# A helical minibinder against a HicB family antitoxin

The target was a bacterial type II toxin-antitoxin system HicB family antitoxin: MRYAYPALLTPEEEGGFSVSFPDVPEALTQGDDETEALDMARDALVAALSFYVDRGDALPAPSAVDGGRLVPVPALAAAKLALHAAKVEQGISNSELGRRLGKDEKEVRRLLDPTHGSRFEVLEAALAALGRQVVLEVDAAA

The starting design was a 70-residue minibinder: SIAEEYKSEFRSMSFKEKKEAIKNNHEMRYTPDLRERMREGDKEAEKQINQILEAKVELFEEYLEELKNR

The two are predicted to dock like this:
């Protein structure tokens, strides 16, 4: 699974761009130039997806959108989203995941929160406990 | 409602202020207490959060329309 979503950058008359994500309606922002708009897009995307995690909902699936800019979720946040997705798919509660990991529910919530920091090896162990392994691919930046 | 307070505040802003509010995720000022309640299973808090997020989408569409007409 690749955690990257197409963003639509709409030029503003006074300069800058408005940003929307067709697959994640709540991810909306603005930047004063293309570089800032893409930086803001990444932050808005993670923040919006964090509400899906908080609700216990399945994440929106990324689609192919012509003319869009592909915005990858930051790697640490993407691992947390993958853990959430595996948990939801398997019907596992935060309490049960905590039991498997030897962690309390508060620790599990931090681990799942894509806006919170965690050690990557802890995420790898959690994913392994749900039968998932990370394969890392690095692409050229645009 | 909390979503109506958010919409009323945003609509009272100048265009420049609306631009800044969008960039800085202004709706997040309305969600912290509600998010903790939602994490604890409070369905009313979850409903209010969803209404705030729907309002964000609505206000953004209004902002884009205002942008086209300037």
């Amino acid at each position: 699974m690749r955690y990257a979503y197409p963003a639509l950058l709409t030029p503003e008359e006074e300069g800058g761009f408005s940003v929307s994500f067709p697959d994640v309606p709540e991810a909306l922002t603005q930047g004063d130039d293309e570089t800032e708009a893409l930086d803001m897009a990444r932050d808005a995307l993670v923040a919006a997806l964090s509400f899906y995690v908080d609700r216990g909902d399945a994440l929106p699936a990324p689609s192919a959108v012509d003319g869009g800019r592909l915005v990858p979720v930051p790697a640490l946040a993407a691992a947390k989203l993958a853990l959430h997705a595996a948990k939801v798919e398997q019907g596992i509660s935060n309490s049960e995941l905590g039991r498997r990991l030897g962690k309390d529910e508060k620790e599990v919530r931090r681990l799942l929160d894509p806006t919170h920091g965690s050690r990557f090896e802890v995420l790898e162990a959690a994913l392994a406990a749900l039968g998932r392994q990370v394969v890392l691919e690095v692409d050229a930046a645009a | 409602s909390i979503a109506e307070e958010y919409k009323s505040e945003f609509r009272s802003m100048s265009f420049k202020e609306k631009k800044e509010a969008i960039k800085n995720n202004h709706e997040m000022r309305y969600t912290p207490d509600l998010r903790e309640r939602m994490r604890e299973g409070d369905k009313e808090a979850e409903k209010q959060i969803n209404q705030i997020l729907e309002a964000k989408v609505e206000l953004f569409e209004e902002y884009l329309e205002e942008l086209k007409n300037r």

The site combined a strand carrying target Leu28, Thr29 and Gln30, bordered by acidic residues, with a helix presenting Ser50, Phe51, Asp54 and Arg55. The binder's second helix lay against the strand, its third met the target helix, and its fourth spanned both regions. All structures and changes in binding described here were computed, not measured.

## The acidic patches around target Asp32 and Asp54

The first step, Lys23His/Met28Phe, left predicted affinity about level with the starting design, which remained the baseline. Binder Lys23 had formed salt bridges with target Asp32 and Glu36, whereas histidine simply rested against Gln30. Binder Met28 had touched target Phe51, but phenylalanine found no lasting partner. A new salt bridge between binder Arg39 and target Asp113 may have offset these losses.

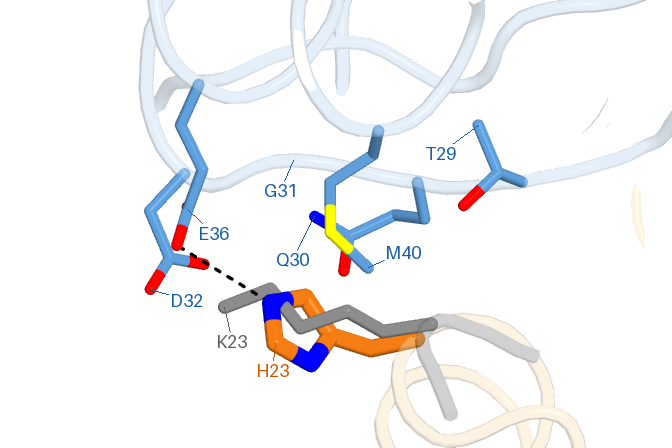
Lys23His is shown near target Gln30, Asp32 and Glu36, with the old side chain gray, the new one orange and target residues blue. Here and below, any dashes link polar atoms that lie close in one sampled model; some don't hold up in repeat predictions, and the text doesn't count them.

Arg35Gln was expected to be a weaker binder and was dropped. On the binder's third helix, Arg35 had hydrogen-bonded to target Ser50, lain against Phe51 and paired with Asp54. Shorter and uncharged, glutamine kept only the Phe51 contact, suggesting that arginine's reach and charge mattered here.

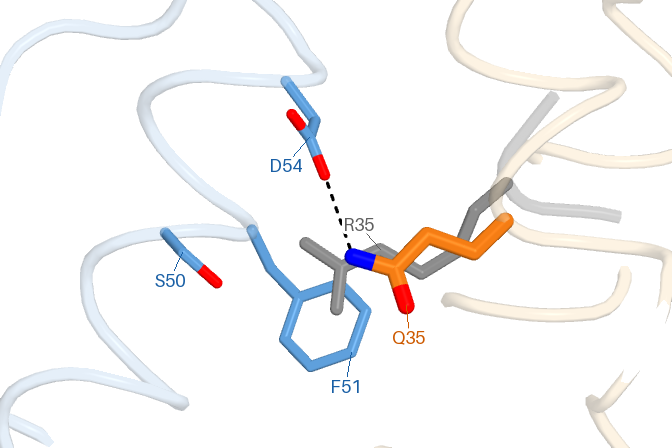
Arg35Gln is shown with target Ser50, Phe51 and Asp54.

With Lys19Arg/Lys23Arg, predicted affinity was essentially unchanged, and the baseline stood. Binder Arg19 kept the salt bridge to target Glu12 and added one to Glu14. Binder Arg23 preserved the bridges to target Asp32 and Glu36 and also bonded to the Gln30 backbone. The lysines had probably supplied most of what positive charge could offer, since extra polar contacts at a surface must compete with water.

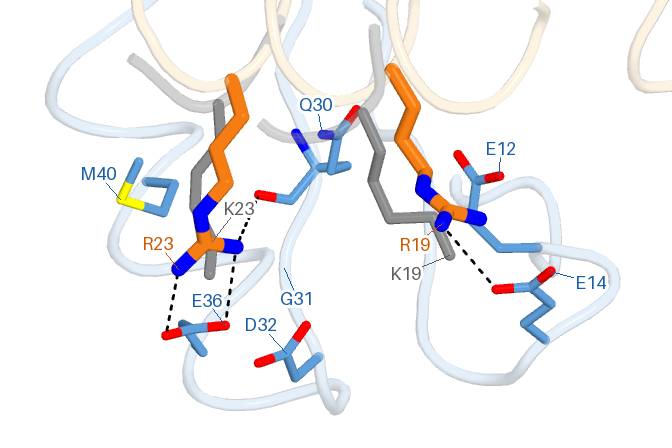
Lys19Arg/Lys23Arg appears with target Glu12, Glu14, Gln30, Asp32 and Glu36.

Met38Asp lowered predicted affinity and was not kept. Binder Met38 had leaned on target Asp54, while the shorter aspartate only grazed Asp54 and Arg55. The likely cost was lost packing, compounded by placing a carboxylate near another negative charge.

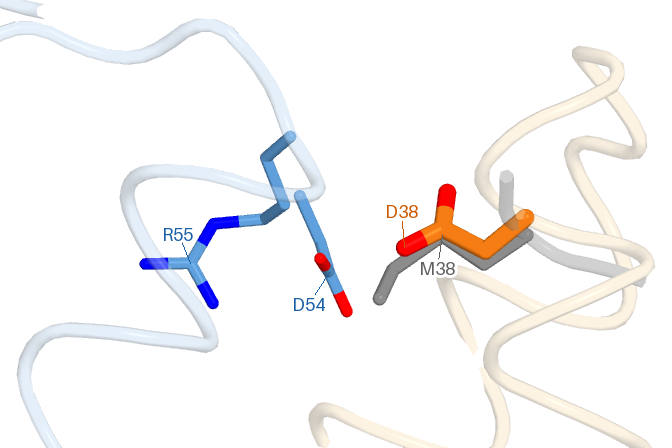
Met38Asp is drawn beside target Asp54 and Arg55.

## Around target Phe51

Leu53Phe/Leu67Met made no appreciable difference to predicted affinity, so both leucines stayed. These fourth-helix positions kept their partners: target Glu26 and Phe51 for binder residue 53, and target Glu12 for residue 67. One pair of nonpolar side chains apparently did the same job as the other.

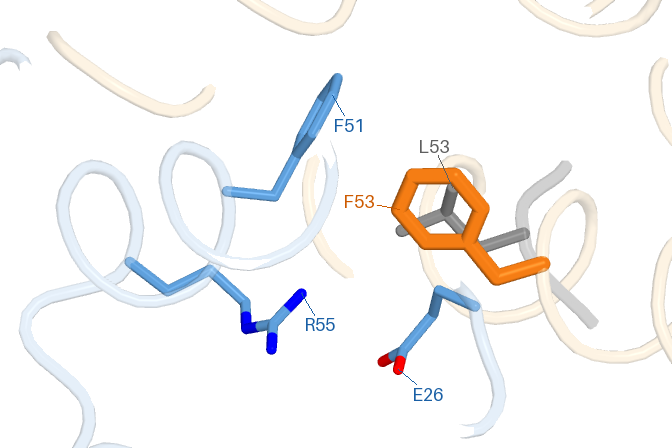
Leu53Phe is shown among target Glu26, Phe51 and Arg55.

The Glu27Tyr variant was expected to be a stronger binder and became the baseline. Binder Glu27 had made no persistent target contact, but tyrosine settled against target Phe51. Binder Thr31 also reached that ring, and binder Arg39 met target Arg109, while some fourth-helix contacts shifted or disappeared. Replacing an unpaired acid with an aromatic ring plausibly helped shield the target's phenylalanine from water.

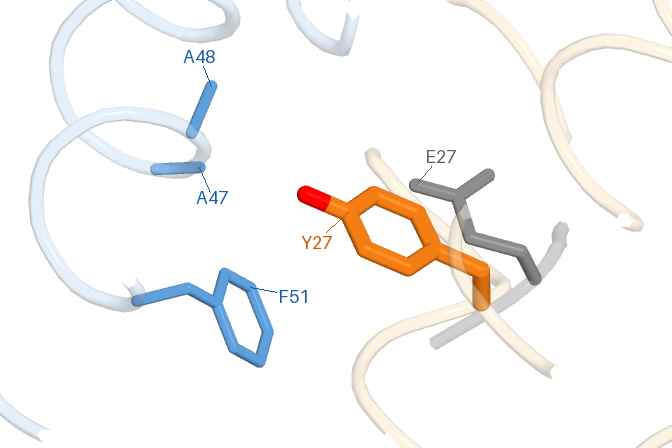
Glu27Tyr appears with target Ala47, Ala48 and Phe51.

Arg35Gln, now tried on the Tyr27 baseline, again gave lower predicted affinity. Glutamine retained contact with target Phe51 but lost the Asp54 salt bridge and the hydrogen bonds to the side chain and backbone of Ser50. Binder Tyr27 also came off target Phe51, hinting that the arginine helped hold the third helix in place.

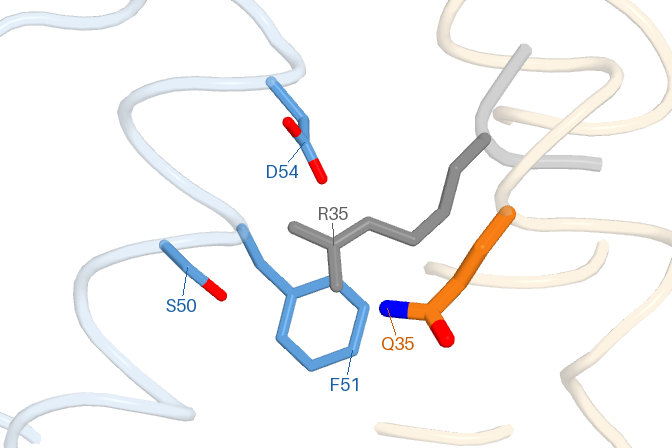
Arg35Gln is drawn against target Ser50, Phe51 and Asp54.

For Arg35Tyr/Met38Arg, predicted affinity was far lower, and the pair was discarded. In the baseline, binder Arg35 had engaged target Ser50, Phe51 and Asp54, and binder Met38 had covered target Asp54 and Arg55. The variant could not be placed reliably on the target, leaving no new contacts to interpret. Losing Arg35 probably contributed, but the two mutations could not be separated.

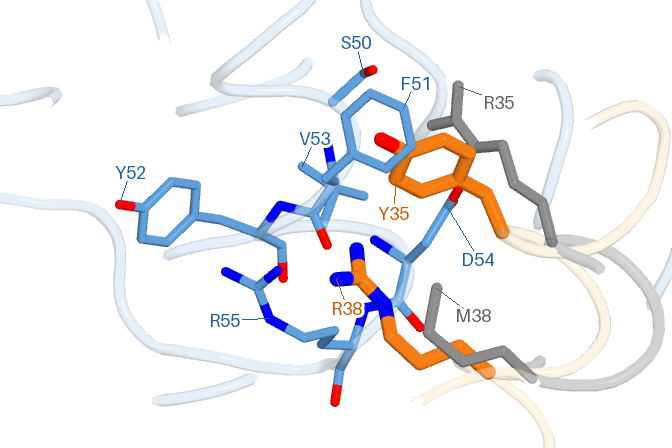
Arg35Tyr/Met38Arg is laid onto the earlier design's pose, beside target Ser50 through Arg55.

## The strand edge at target Thr29

Ile22Gly had little effect on predicted affinity and was not carried forward. Binder Ile22 had rested on target Thr29; glycine instead made a backbone hydrogen bond to it. That bond may have compensated for the missing side chain, as may a new one from binder Lys19 to the backbone of target Gly15.

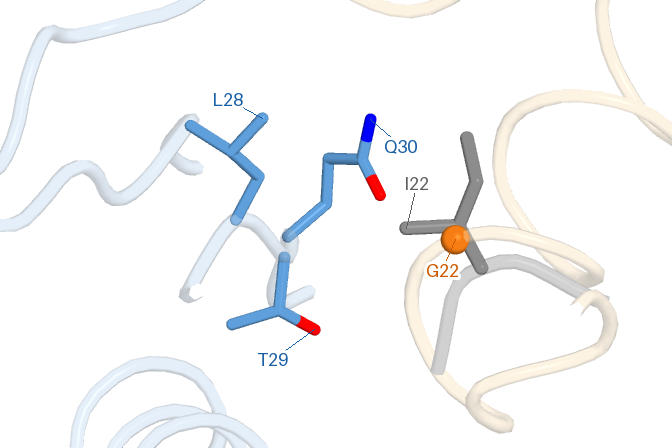
Ile22Gly is shown next to target Leu28, Thr29 and Gln30.

## The binder's third and fourth helices

Predicted affinity fell with Arg35Val/Leu53Met, leaving the baseline in place. Binder Val35 still touched target Phe51 but had no polar group to offer Ser50 or Asp54. Binder Met53 likewise kept target Phe51 while losing Glu26. The result fitted the earlier replacements of Arg35, although the methionine may have shared the cost.

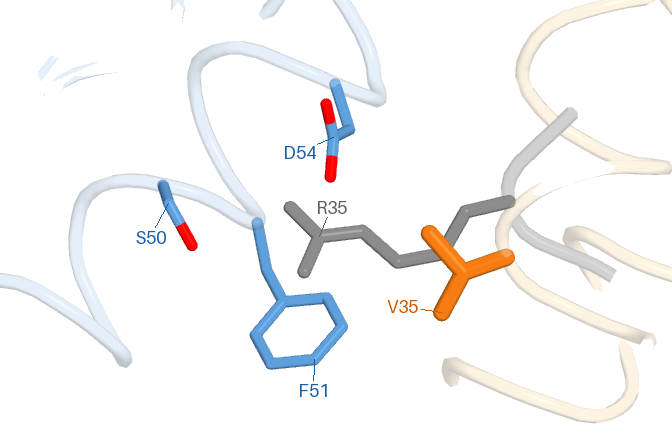
Arg35Val appears with target Ser50, Phe51 and Asp54.

Leu53Tyr was expected to be a much weaker binder and was rejected. Tyrosine met target Glu26 and Phe51 just as leucine had, and the only loss was binder Arg35's bond to the target Ser50 backbone, so the contacts did not explain so large a drop. Because phenylalanine had been tolerated here in an earlier double mutant, the hydroxyl was a suspect, though that step predated Tyr27.

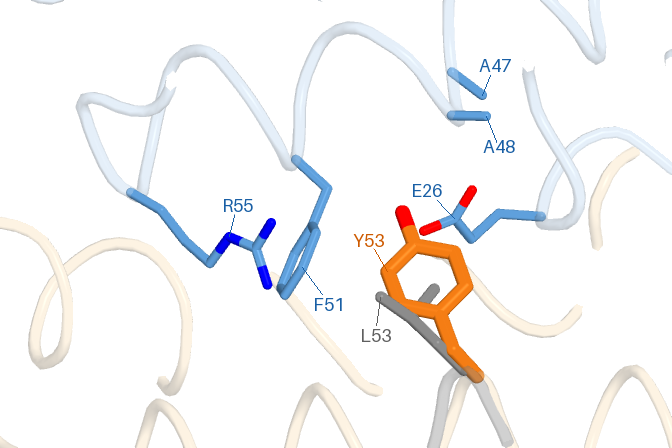
Leu53Tyr is drawn among target Glu26, Ala47, Ala48, Phe51 and Arg55.

Glu36Lys on the binder left predicted affinity about the same, and the glutamate stayed. Neither side chain held a contact with the target. Although it neighboured binder Arg35, this position presumably faced solvent, where reversing a charge mattered little.

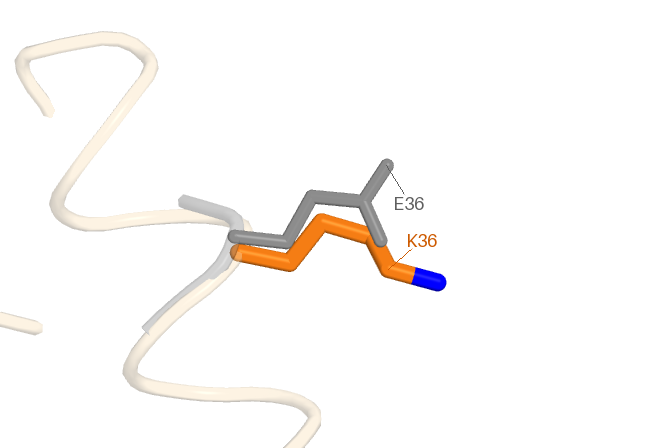
The binder's Glu36Lys is shown with no target residue close enough to draw.

## Target Met40 and Leu28

Asn24Tyr/Phe60His raised predicted affinity, and both mutations joined Tyr27 in the baseline. Binder Asn24 had lacked a steady partner, whereas tyrosine lay against target Met40, a commonly favorable pairing of aromatic ring and methionine. Binder Phe60 had touched target Leu28 and Thr29; histidine kept only Leu28. Binder Lys23 also gained a backbone hydrogen bond to target Thr29. The new Met40 contact offered a plausible explanation, but neither mutation was tested alone.

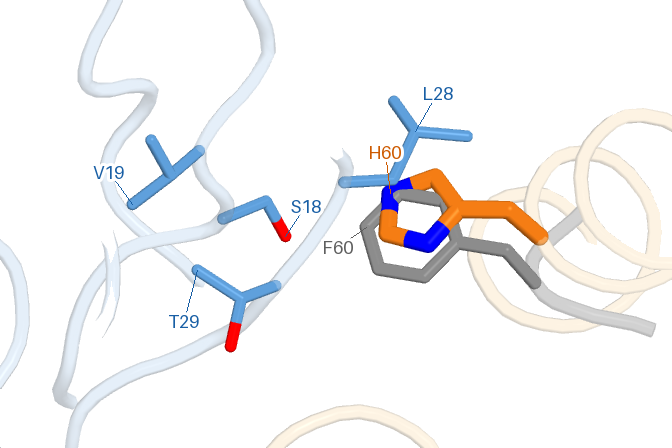
Phe60His is shown with target Ser18, Val19, Leu28 and Thr29.

## Between target Asp54 and Arg109

The next step, Arg39Lys/Leu67Asn, gave lower predicted affinity and was set aside. Binder Arg39 had formed a salt bridge with target Asp54 and engaged Arg109 through packing and a backbone hydrogen bond. Lysine merely touched Asp54, suggesting that charge alone did not reproduce those interactions. Binder Asn67 kept leucine's contact with target Glu12 and added a bond to the Glu13 backbone, while binder Met28 lost target Ala47.

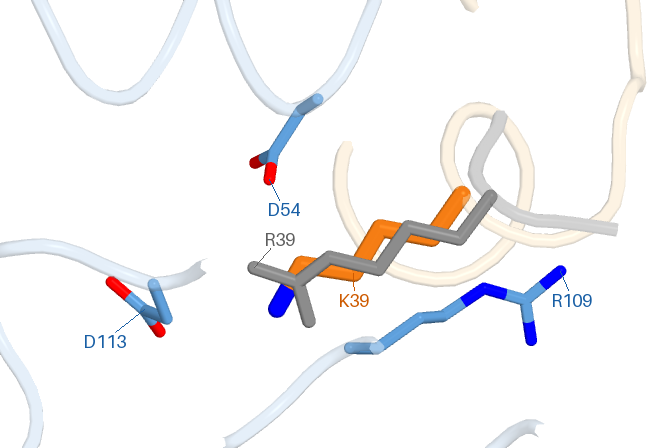
Arg39Lys appears with target Asp54, Arg109 and Asp113.

Arg39Trp/Glu46Asn was expected to be a weaker binder than the baseline, which was retained. Tryptophan hydrogen-bonded to target Asp54 and lay against Arg109 but could not form a salt bridge. Binder Asn46 scarcely reached target Arg55, on which the glutamate had rested. Meanwhile binder Arg35 exchanged its bonds to target Ser50 for a bridge to Asp113, so part of the cost may have been indirect.

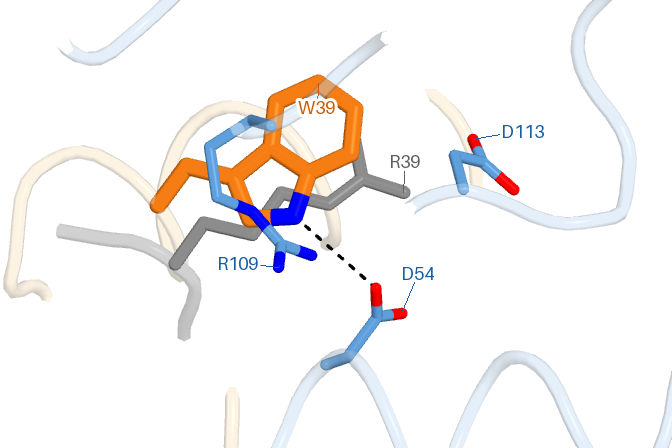
Arg39Trp is drawn beside target Asp54, Arg109 and Asp113.

## The strand at target Leu28 and Thr29

With Ile22Gln/His60Asn, predicted affinity was far lower, and neither mutation was kept. Binder Ile22 had held target Thr29 through packing and a backbone hydrogen bond, and binder His60 had covered target Leu28. No trustworthy arrangement of the new complex emerged. Since glycine had been tolerated at position 22, losing isoleucine's bulk seemed an insufficient explanation; introducing two polar amides along this strand may have been the problem.

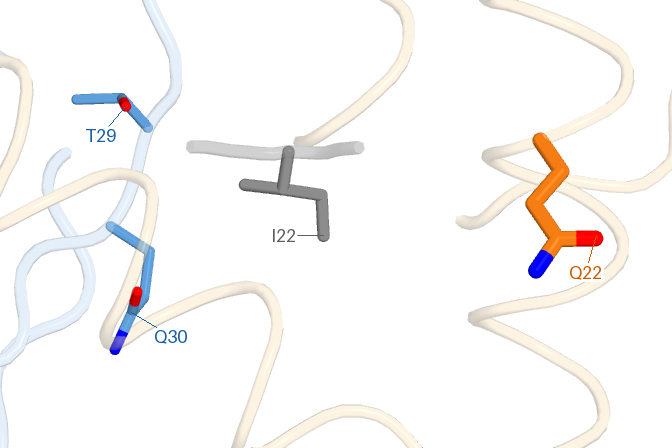
Ile22Gln is laid onto the earlier design's pose, near target Thr29 and Gln30.

## The interface as a whole

The best design carried Asn24Tyr/Glu27Tyr/Phe60His and was expected to be a far stronger binder than the start, with a confidently modelled interface: SIAEEYKSEFRSMSFKEKKEAIKYNHYMRYTPDLRERMREGDKEAEKQINQILEAKVELHEEYLEELKNR

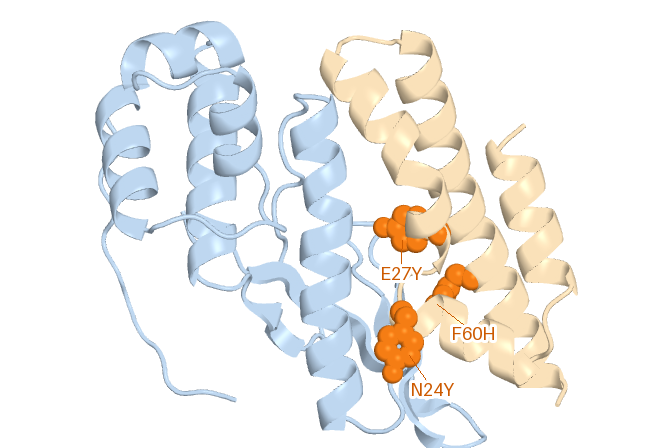
The final complex is shown with the target pale blue, the binder pale orange and the side chains that differ from the start as orange spheres.

The predictions favored a binder that surrounded target Phe51 with aromatic and aliphatic surface, supplied by binder Tyr27, Met28, Thr31, Ile49 and Leu53. Beside that cluster they favored arginines at binder positions 35 and 39, both paired with target Asp54 and reaching Ser50 and Arg109 respectively, with methionine packing at position 38. Near the strand, the preferred design combined binder Tyr24 on target Met40 with binder His60 on target Leu28, while lysines or arginines at positions 19 and 23 served about equally well against the acidic border.

The predictions argued most consistently against replacing binder Arg35, and also against aspartate at position 38 or tyrosine at 53. On the evidence of paired mutations only, they also disfavored replacing Arg39 or placing amides at both 22 and 60.